# Design review: a nanobody against a KTSC domain

The surface covered by this nanobody on the KTSC domain-containing protein from a Chlorobiaceae bacterium has three parts. An N-terminal loop offers hydrophobic side chains, a strand presents tyrosines, and a helix runs from charged residues to a pair of leucines.

Target sequence: MKIYMNFAVDSGIDAYDYGKDWVRVQFKDGEVYEYTNAGTAENIIEGMKTRALLGKDLQAFIDAHAQSLCSRRVG

Starting nanobody sequence: QVQLQESGGGLVQAGDSLRLSCAASGRTSNILTMGWFRQAPGKEREFVAGIVWSDGSTHYADFVKGRFTISRDNVKNTVYLQMNSLKPEDTAVYYCAAVAAVDDSDSLDGDQYWGQGTQVTVSS

The two are predicted to dock like this:
Amino acid sequence: MKIYMNFAVDSGIDAYDYGKDWVRVQFKDGEVYEYTNAGTAENIIEGMKTRALLGKDLQAFIDAHAQSLCSRRVG
Amino acid sequence: QVQLQESGGGLVQAGDSLRLSCAASGRTSNILTMGWFRQAPGKEREFVAGIVWSDGSTHYADFVKGRFTISRDNVKNTVYLQMNSLKPEDTAVYYCAAVAAVDDSDSLDGDQYWGQGTQVTVSS
């Protein structure tokens, strides 16, 4: 897991990891969720990766696409 | 690959100012963000300030309360942290961090880079 820079400071996200077609997000409560292209559109996966790398707007992006996200708890 | 070198730490008195510098070298063309974290003994590392490289926008932790200012020099790939009105509770090791894009990796390792840290000690 990589440290999420959290430039917004109000984000509930601590860490992230990603691969070609997946993203994992660790929230401040310690829970880790995985999003994959099997259940989430590719453009949404790429949007999550970009925001994770920039350290801003990832929480807002997840909230805005909540109905289009399919997550699995992995930790 | 990016290397980060902090400088400017030291021992100062409450109310004093310090300016930290972090110079990036190596594959600096892929830098997305740079920023500062700090860690006091027995505490977790915490975000201080950051800058998004593409648009120059700056971000600060709430405890900064306008006392610190992050800035950059695009030509030198260097970020600065101007710390004013220092308090004893600002005593910590200050770490420079950078996120850089990896062009061809389906591996996620090595896209975050950290400096060695520079000690800031503020006496009352």

Every structure and binding outcome here comes from computation rather than experiment. Numbering is sequential along each chain and follows no antibody scheme.

In the starting model, binder T33, F47, V52 and H59 surrounded target F7. Binder F37 and V99 lay against target M5, while binder Q112 and W114 met target I3. Each variant was made from, and compared with, the best design so far, called the baseline.

## CDR3 and CDR1 across the target face

Relative to the starting design, L108P in CDR3 was predicted to favor complex formation. The leucine had only grazed target Y18, whereas the proline sat against E46, K49 and T50 on the target helix. Its compact ring restricts the backbone and may have set the loop in a shape that suited the helix. L108P entered the baseline.

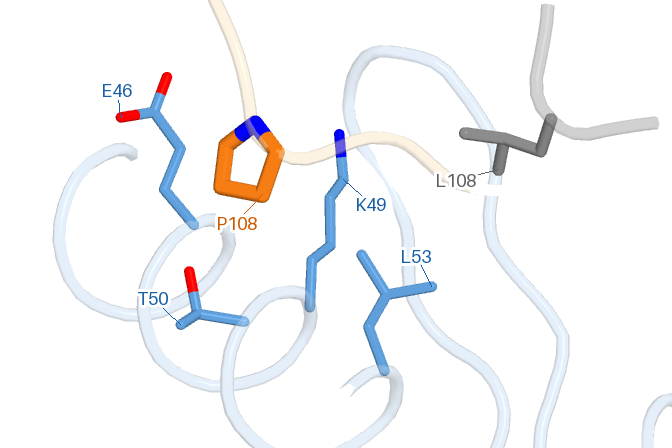
L108P beside target E46, K49, T50 and L53, with the old binder laid onto the new pose, the old side chain gray, the new one orange and target residues blue. The close-ups each come from a single predicted structure, whose polar contacts are dashed; only those that persist from model to model count as bonds in the text.

For G110E/Q112T in CDR3, predicted binding moved sharply downward. Binder G110 had formed a backbone hydrogen bond to target Y18, and binder Q112 had touched target K2 and hydrogen-bonded to the I3 backbone. The variant could not be placed reliably. Glutamate may have crowded the loop, or threonine may have been too short to reach the target backbone.

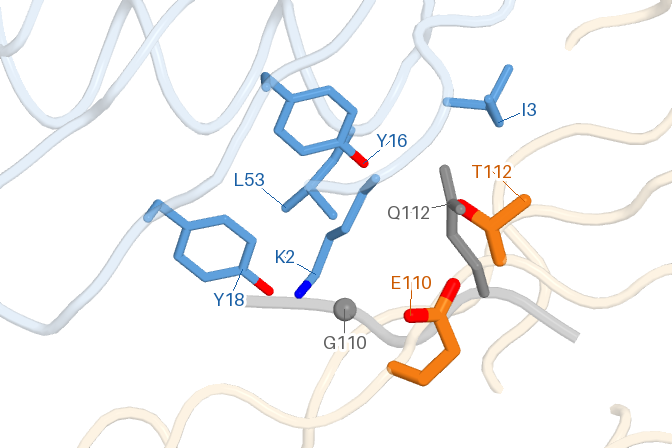
G110E/Q112T with target K2, I3, Y16, Y18 and L53.

With T33Y/P108Y, the binder was predicted to hold the target far less firmly. T33 in CDR1 had rested on target F7 and L54, and binder P108 on the helix. No dependable pose emerged. Both sites received much larger side chains, so crowding at either was plausible.

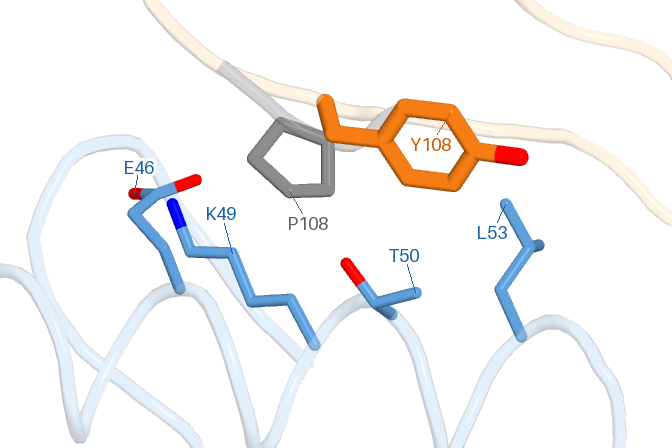
P108Y with target E46, K49, T50 and L53.

Modelled binding under L32F/D109S/Q112Y was severely impaired. L32 in CDR1 had brushed target L53 and L54, while D109 in CDR3 had leaned on target Y18 and hydrogen-bonded to it. The new arrangement was uncertain. Shortening D109 and making Q112 aromatic may have cost the binder its polar links to target Y18 and I3, though L32F could also have contributed.

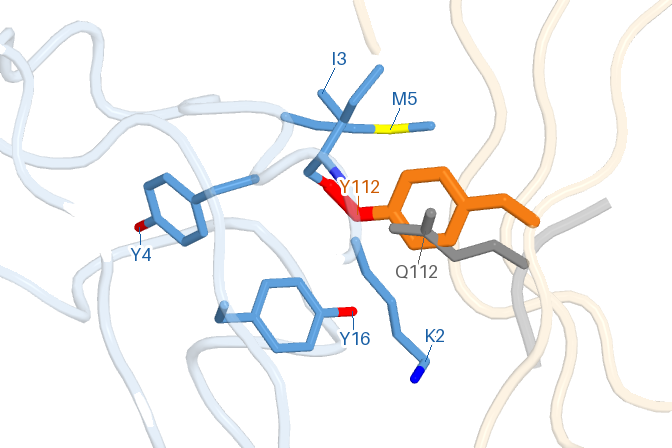
Q112Y with target K2, I3, Y4, M5 and Y16.

The CDR3 variant V99T/S107Y/P108L was predicted to bind more weakly than the baseline. The more polar T99 kept target L53 but lost M5. Binder Y107 reached target K20, whereas serine had skimmed E46 and K49. Binder L108 kept target K49 and T50 and exchanged E46 for L53. Losing proline's rigidity may have mattered, but the three effects could not be separated.

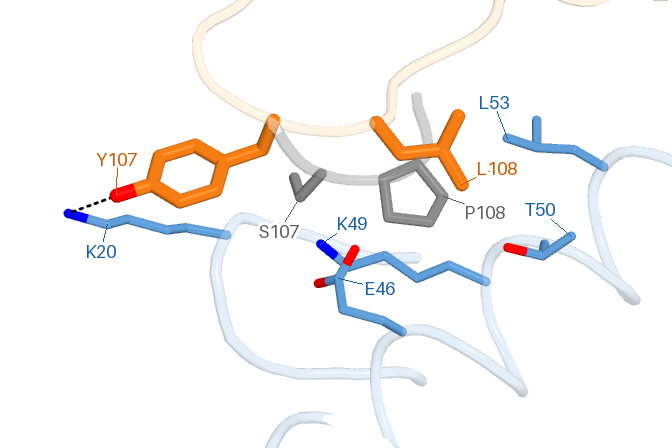
S107Y/P108L with target K20, E46, K49, T50 and L53.

Relative to the baseline, T33N seemed to leave modelled complex formation about the same. The asparagine stayed on target F7 and replaced threonine's packing against target L54 with hydrogen bonds to the L53 and L54 backbone. Binder Q112 meanwhile lost target K2. The new bonds may only have repaid the lost packing and the cost of burying an amide, and the baseline kept T33.

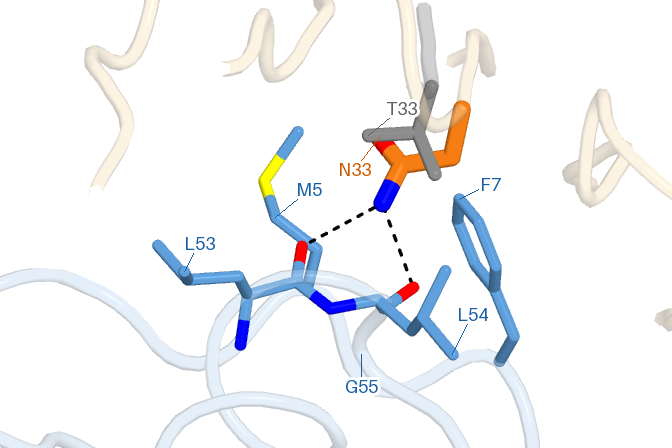
T33N with target M5, F7, L53, L54 and G55.

For D55T/S107N, the predicted direction of binding was steeply downward. D55 in CDR2 had made no consistent contact, and binder S107 had only skimmed target E46 and K49. The variant had no reliable pose, and these sparse contacts did not explain the loss.

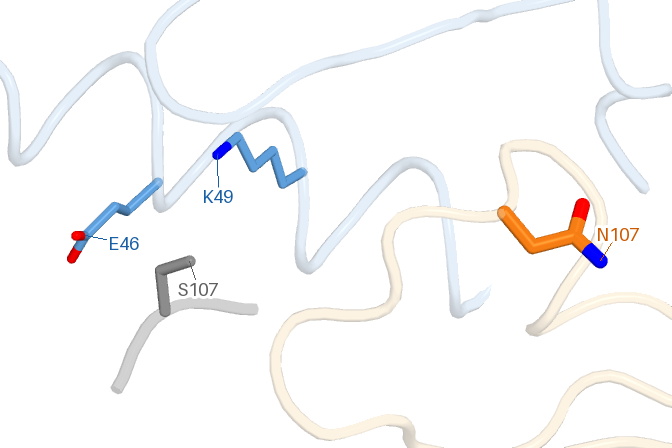
S107N near target E46 and K49, with the variant laid onto the earlier design's pose.

With G110V alone, the binder was expected to hold the target much less firmly. The glycine backbone had bonded to target Y18, and no trustworthy placement was found with valine. Glycine permits close approaches and backbone angles that a branched side chain resists, and the loop probably relied on one or both.

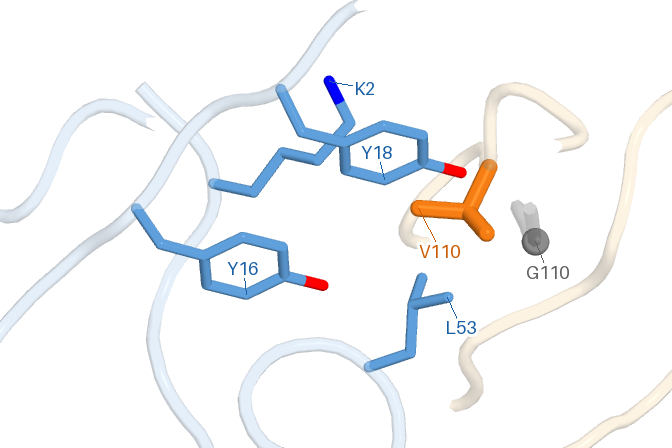
G110V with target K2, Y16, Y18 and L53.

Predicted binding under P108L/G110A was impaired. Binder P108 had met the target helix and G110 had bonded to target Y18, but the variant's contacts could not be established. Even a methyl group at binder position 110 may have been unwelcome, although removing the proline could itself have explained the decline. The baseline still carried only L108P.

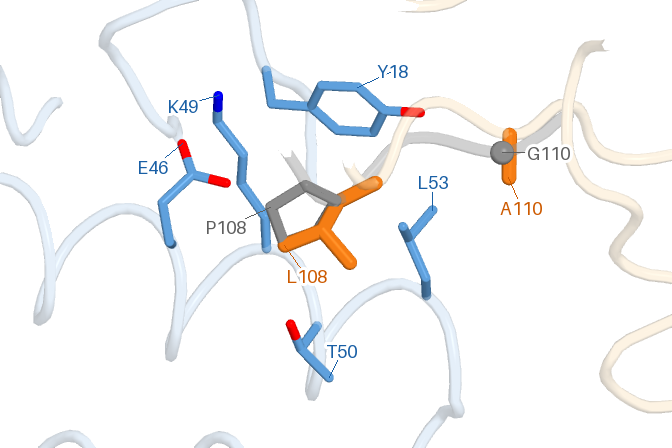
P108L/G110A with target Y18, E46, K49, T50 and L53.

## Around target F7 and the end of the helix

The CDR2 variant V52I was predicted to bind more strongly than the baseline. Valine had contacted only target F7, while isoleucine also reached L54 and K56. The extra carbon apparently filled space between the target's N-terminal loop and the end of its helix. Binder Q112 lost target K2, but the balance was favorable and V52I was carried forward.

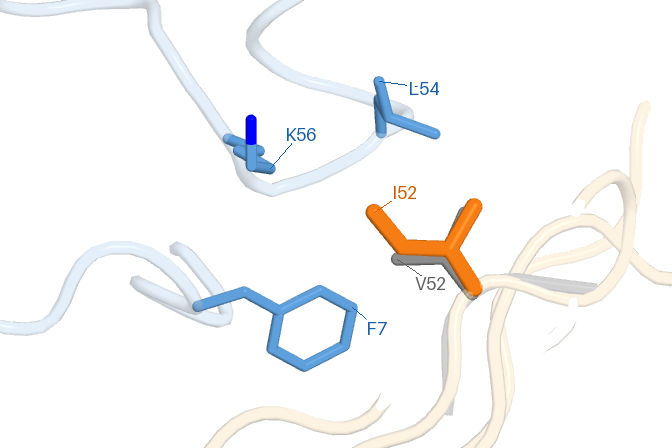
V52I with target F7, L54 and K56.

Relative to that baseline, L32I/A98M was computed to favor complex formation. Binder L32 had made only glancing contact with target L53, whereas I32 settled against both L53 and L54. In CDR3, A98 had grazed target M5 and M98 found no lasting partner, while binder D109 lost its packing against target Y18. A closer hydrophobic fit at position 32 was the visible explanation, but methionine could have acted within the binder. Both replacements were kept.

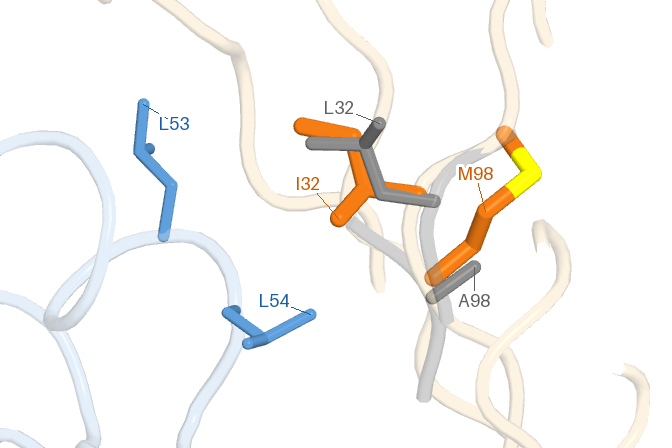
L32I/A98M with target L53 and L54.

For T33N on this newer baseline, predicted binding moved downward. The asparagine again retained target F7 and added hydrogen bonds to the L53 and L54 backbone. This time, however, binder P108 lost target E46 and K49, and binder D109 lost its hydrogen bond to target Y18. The local gain seemed to come at the expense of CDR3's seating, and the variant was dropped.

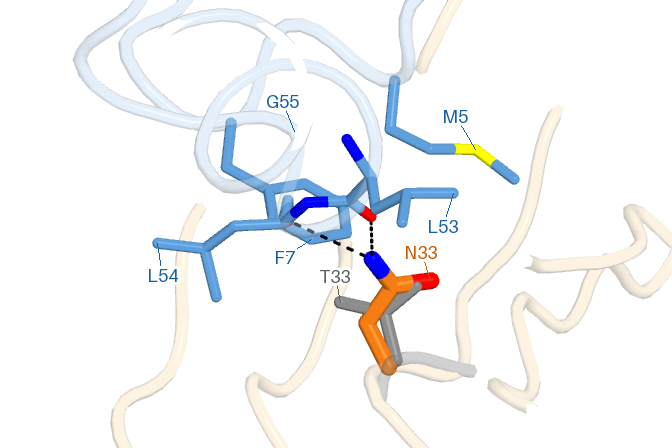
T33N among target M5, F7, L53, L54 and G55.

With V99N/S107E, the modelled binder held the target about as firmly as before. Binder N99 kept valine's contact with target L53 and added hydrogen bonds to Y16 and the L53 backbone. Binder E107 brushed target Y18 instead of E46 and K49. Binder D109 formed a salt bridge with target K49 but also approached the like-charged E46.

Elsewhere, binder Q112 regained target K2, while binder H59, A97 and P108 lost target K56, M5 and E46, respectively. Gains and losses apparently cancelled, and the baseline stayed as it was.

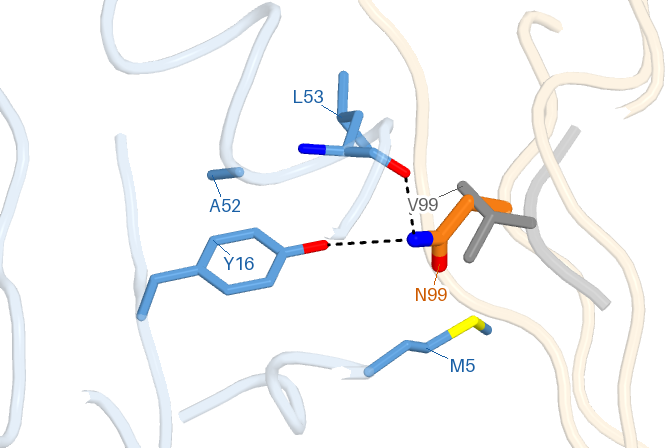
V99N with target M5, Y16, A52 and L53.

Predicted binding under T33N/V99N/S107E was improved. Binder N33 kept target F7, added M5 and bonded to the L53 and L54 backbone. Binder E107 turned serine's faint contact into a salt bridge with target K49, despite the nearby negative charge of E46. Binder N99 only lightly touched target M5, Y16 and L53, and Q112 shifted its packing from target M5 to K2 and I3.

Neither T33N nor V99N/S107E had helped this baseline separately, so the gain belonged to the combination. The CDR3 replacements may have let N33 form its bonds without unseating P108 and D109. All three were carried forward.

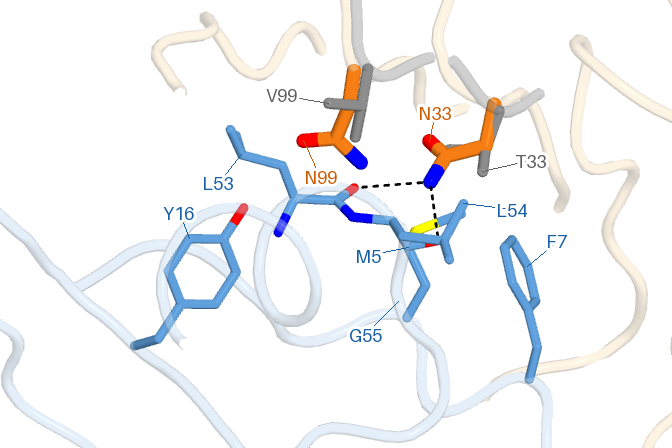
T33N/V99N with target M5, F7, Y16, L53, L54 and G55.

The CDR1 variant I32F was predicted to bind far more weakly than the baseline. Phenylalanine kept target L53 but lost L54, and binder F47 and P108 lost target V9 and K49, respectively. Binder N99 gained a hydrogen bond to target Y16, while D109 met target Y18 and replaced E107 as the acid near target E46. The broad ring probably fitted the leucine pair poorly and shifted the interface, suggesting that shape mattered as well as hydrophobicity.

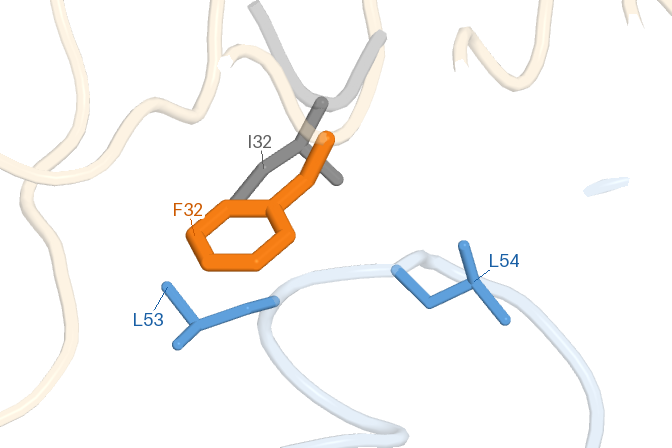
I32F with target L53 and L54.

For G35P at the end of CDR1, computed binding fell sharply. Glycine had made only marginal contact with target M5, and the proline variant could not be positioned with confidence. That contact explained little. Proline removes a backbone hydrogen-bond donor and may have distorted the nanobody's own strand.

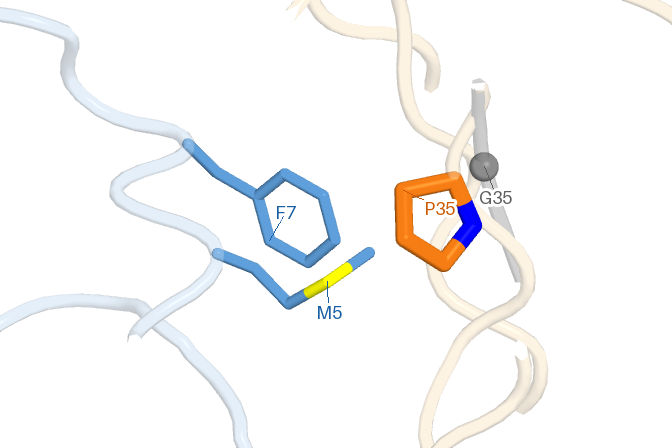
G35P near target M5 and F7, with the variant laid onto the earlier design's pose.

With N33Q/H59Y, the binder was predicted to hold the target much less firmly. Binder Q33 lay against target M5, F7 and L54 but lacked asparagine's hydrogen bonds to the backbone. Y59 in CDR2 kept histidine's partners, target F7 and K56. Binder P108 lost its helix contacts, although N99 gained bonds to target Y16 and the L53 backbone, and binder Q112 gained target M5. The longer amide may have overshot its site, but H59Y could not be excluded as a cause.

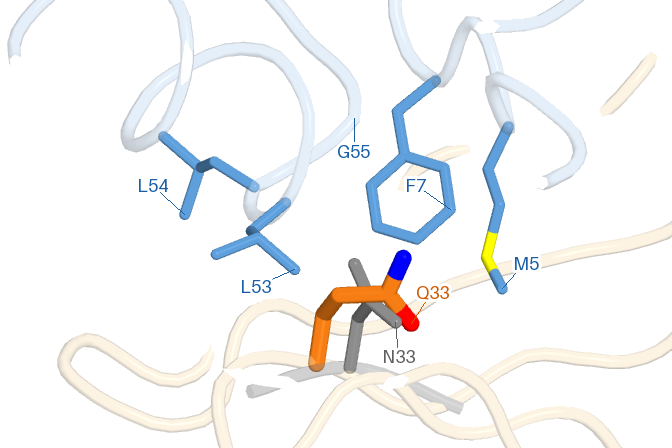
N33Q with target M5, F7, L53, L54 and G55.

## CDR3 between target Y18 and the helix

Modelled binding under G110V, now tried on this baseline, was greatly impaired. Valine touched target L53, but the backbone hydrogen bond to target Y18 disappeared. Binder I32 lost target L54, and binder E107 and P108 drew away from target E46. The added side chain appeared to displace the binder from its earlier fit.

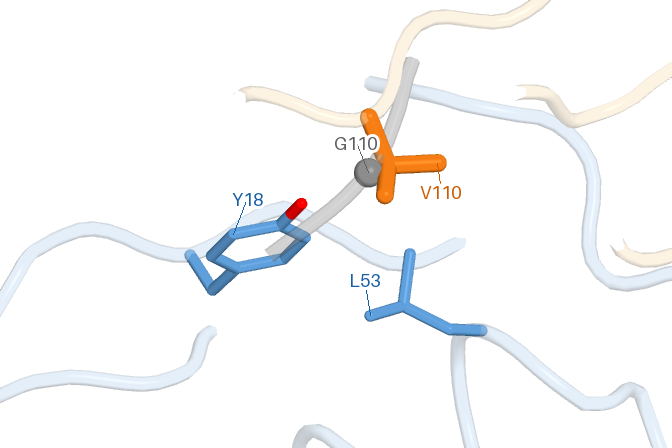
G110V with target Y18 and L53.

The variant S105D/P108L/G110V was predicted to bind far more weakly than the baseline. Binder position 105 had no stable contact before or after. Binder L108 and V110 both met target L53, and proline's contacts with target E46, K49 and T50 were gone. Binder I32 lost both target leucines, and E107 moved away from target E46. V110 retained the backbone bond to target Y18, so that bond alone was not enough, and crowding around target L53 was a plausible cause.

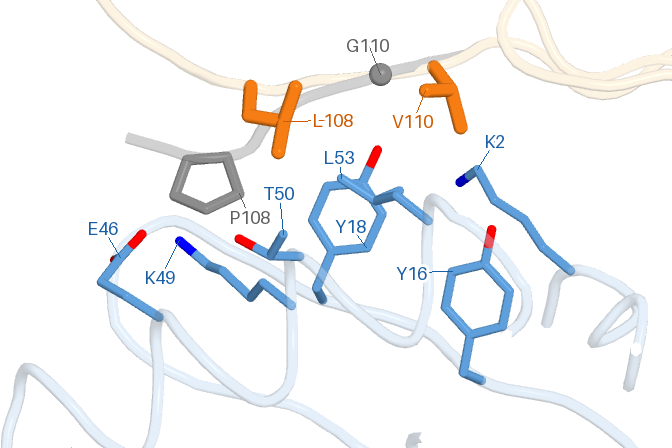
P108L/G110V with target K2, Y16, Y18, E46, K49, T50 and L53.

## The whole interface

The best design carried L32I/T33N/V52I/A98M/V99N/S107E/L108P. Its predicted binding was far better than that of the start, and its interface was modelled with moderate confidence.

Final nanobody sequence: QVQLQESGGGLVQAGDSLRLSCAASGRTSNIINMGWFRQAPGKEREFVAGIIWSDGSTHYADFVKGRFTISRDNVKNTVYLQMNSLKPEDTAVYYCAMNAAVDDSDEPDGDQYWGQGTQVTVSS

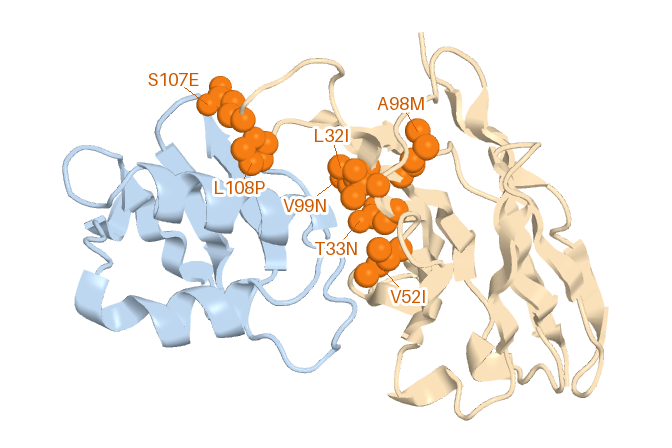
The final complex, with the target pale blue, the binder pale orange and side chains that differ from the start as orange spheres.

The predictions favored branched aliphatic side chains at the end of the target helix, with binder I32 on target L53 and L54, and binder I52 spanning target F7, L54 and K56. Binder aromatics F37, F47, H59 and W114 covered the target's N-terminal loop, though none was varied alone. Along the helix, the preferred residue at binder position 108 was proline.

The favored design also kept binder D109 and G110 bonded to target Y18, and binder Q112 to the target I3 backbone. A short amide at binder position 33 could bond to the backbone at the helix end, but it helped only alongside N99 and E107, the latter paired with target K49.

The predictions argued most clearly against phenylalanine at binder position 32, proline at 35 and valine at 110. Larger residues at 33 and replacements of P108, D109 or Q112 also fared poorly, though always in combination with other changes. Overall, they favored modest adjustments of shape that kept CDR1 and CDR3 seated together, since new hydrogen bonds alone did not ensure better predicted binding.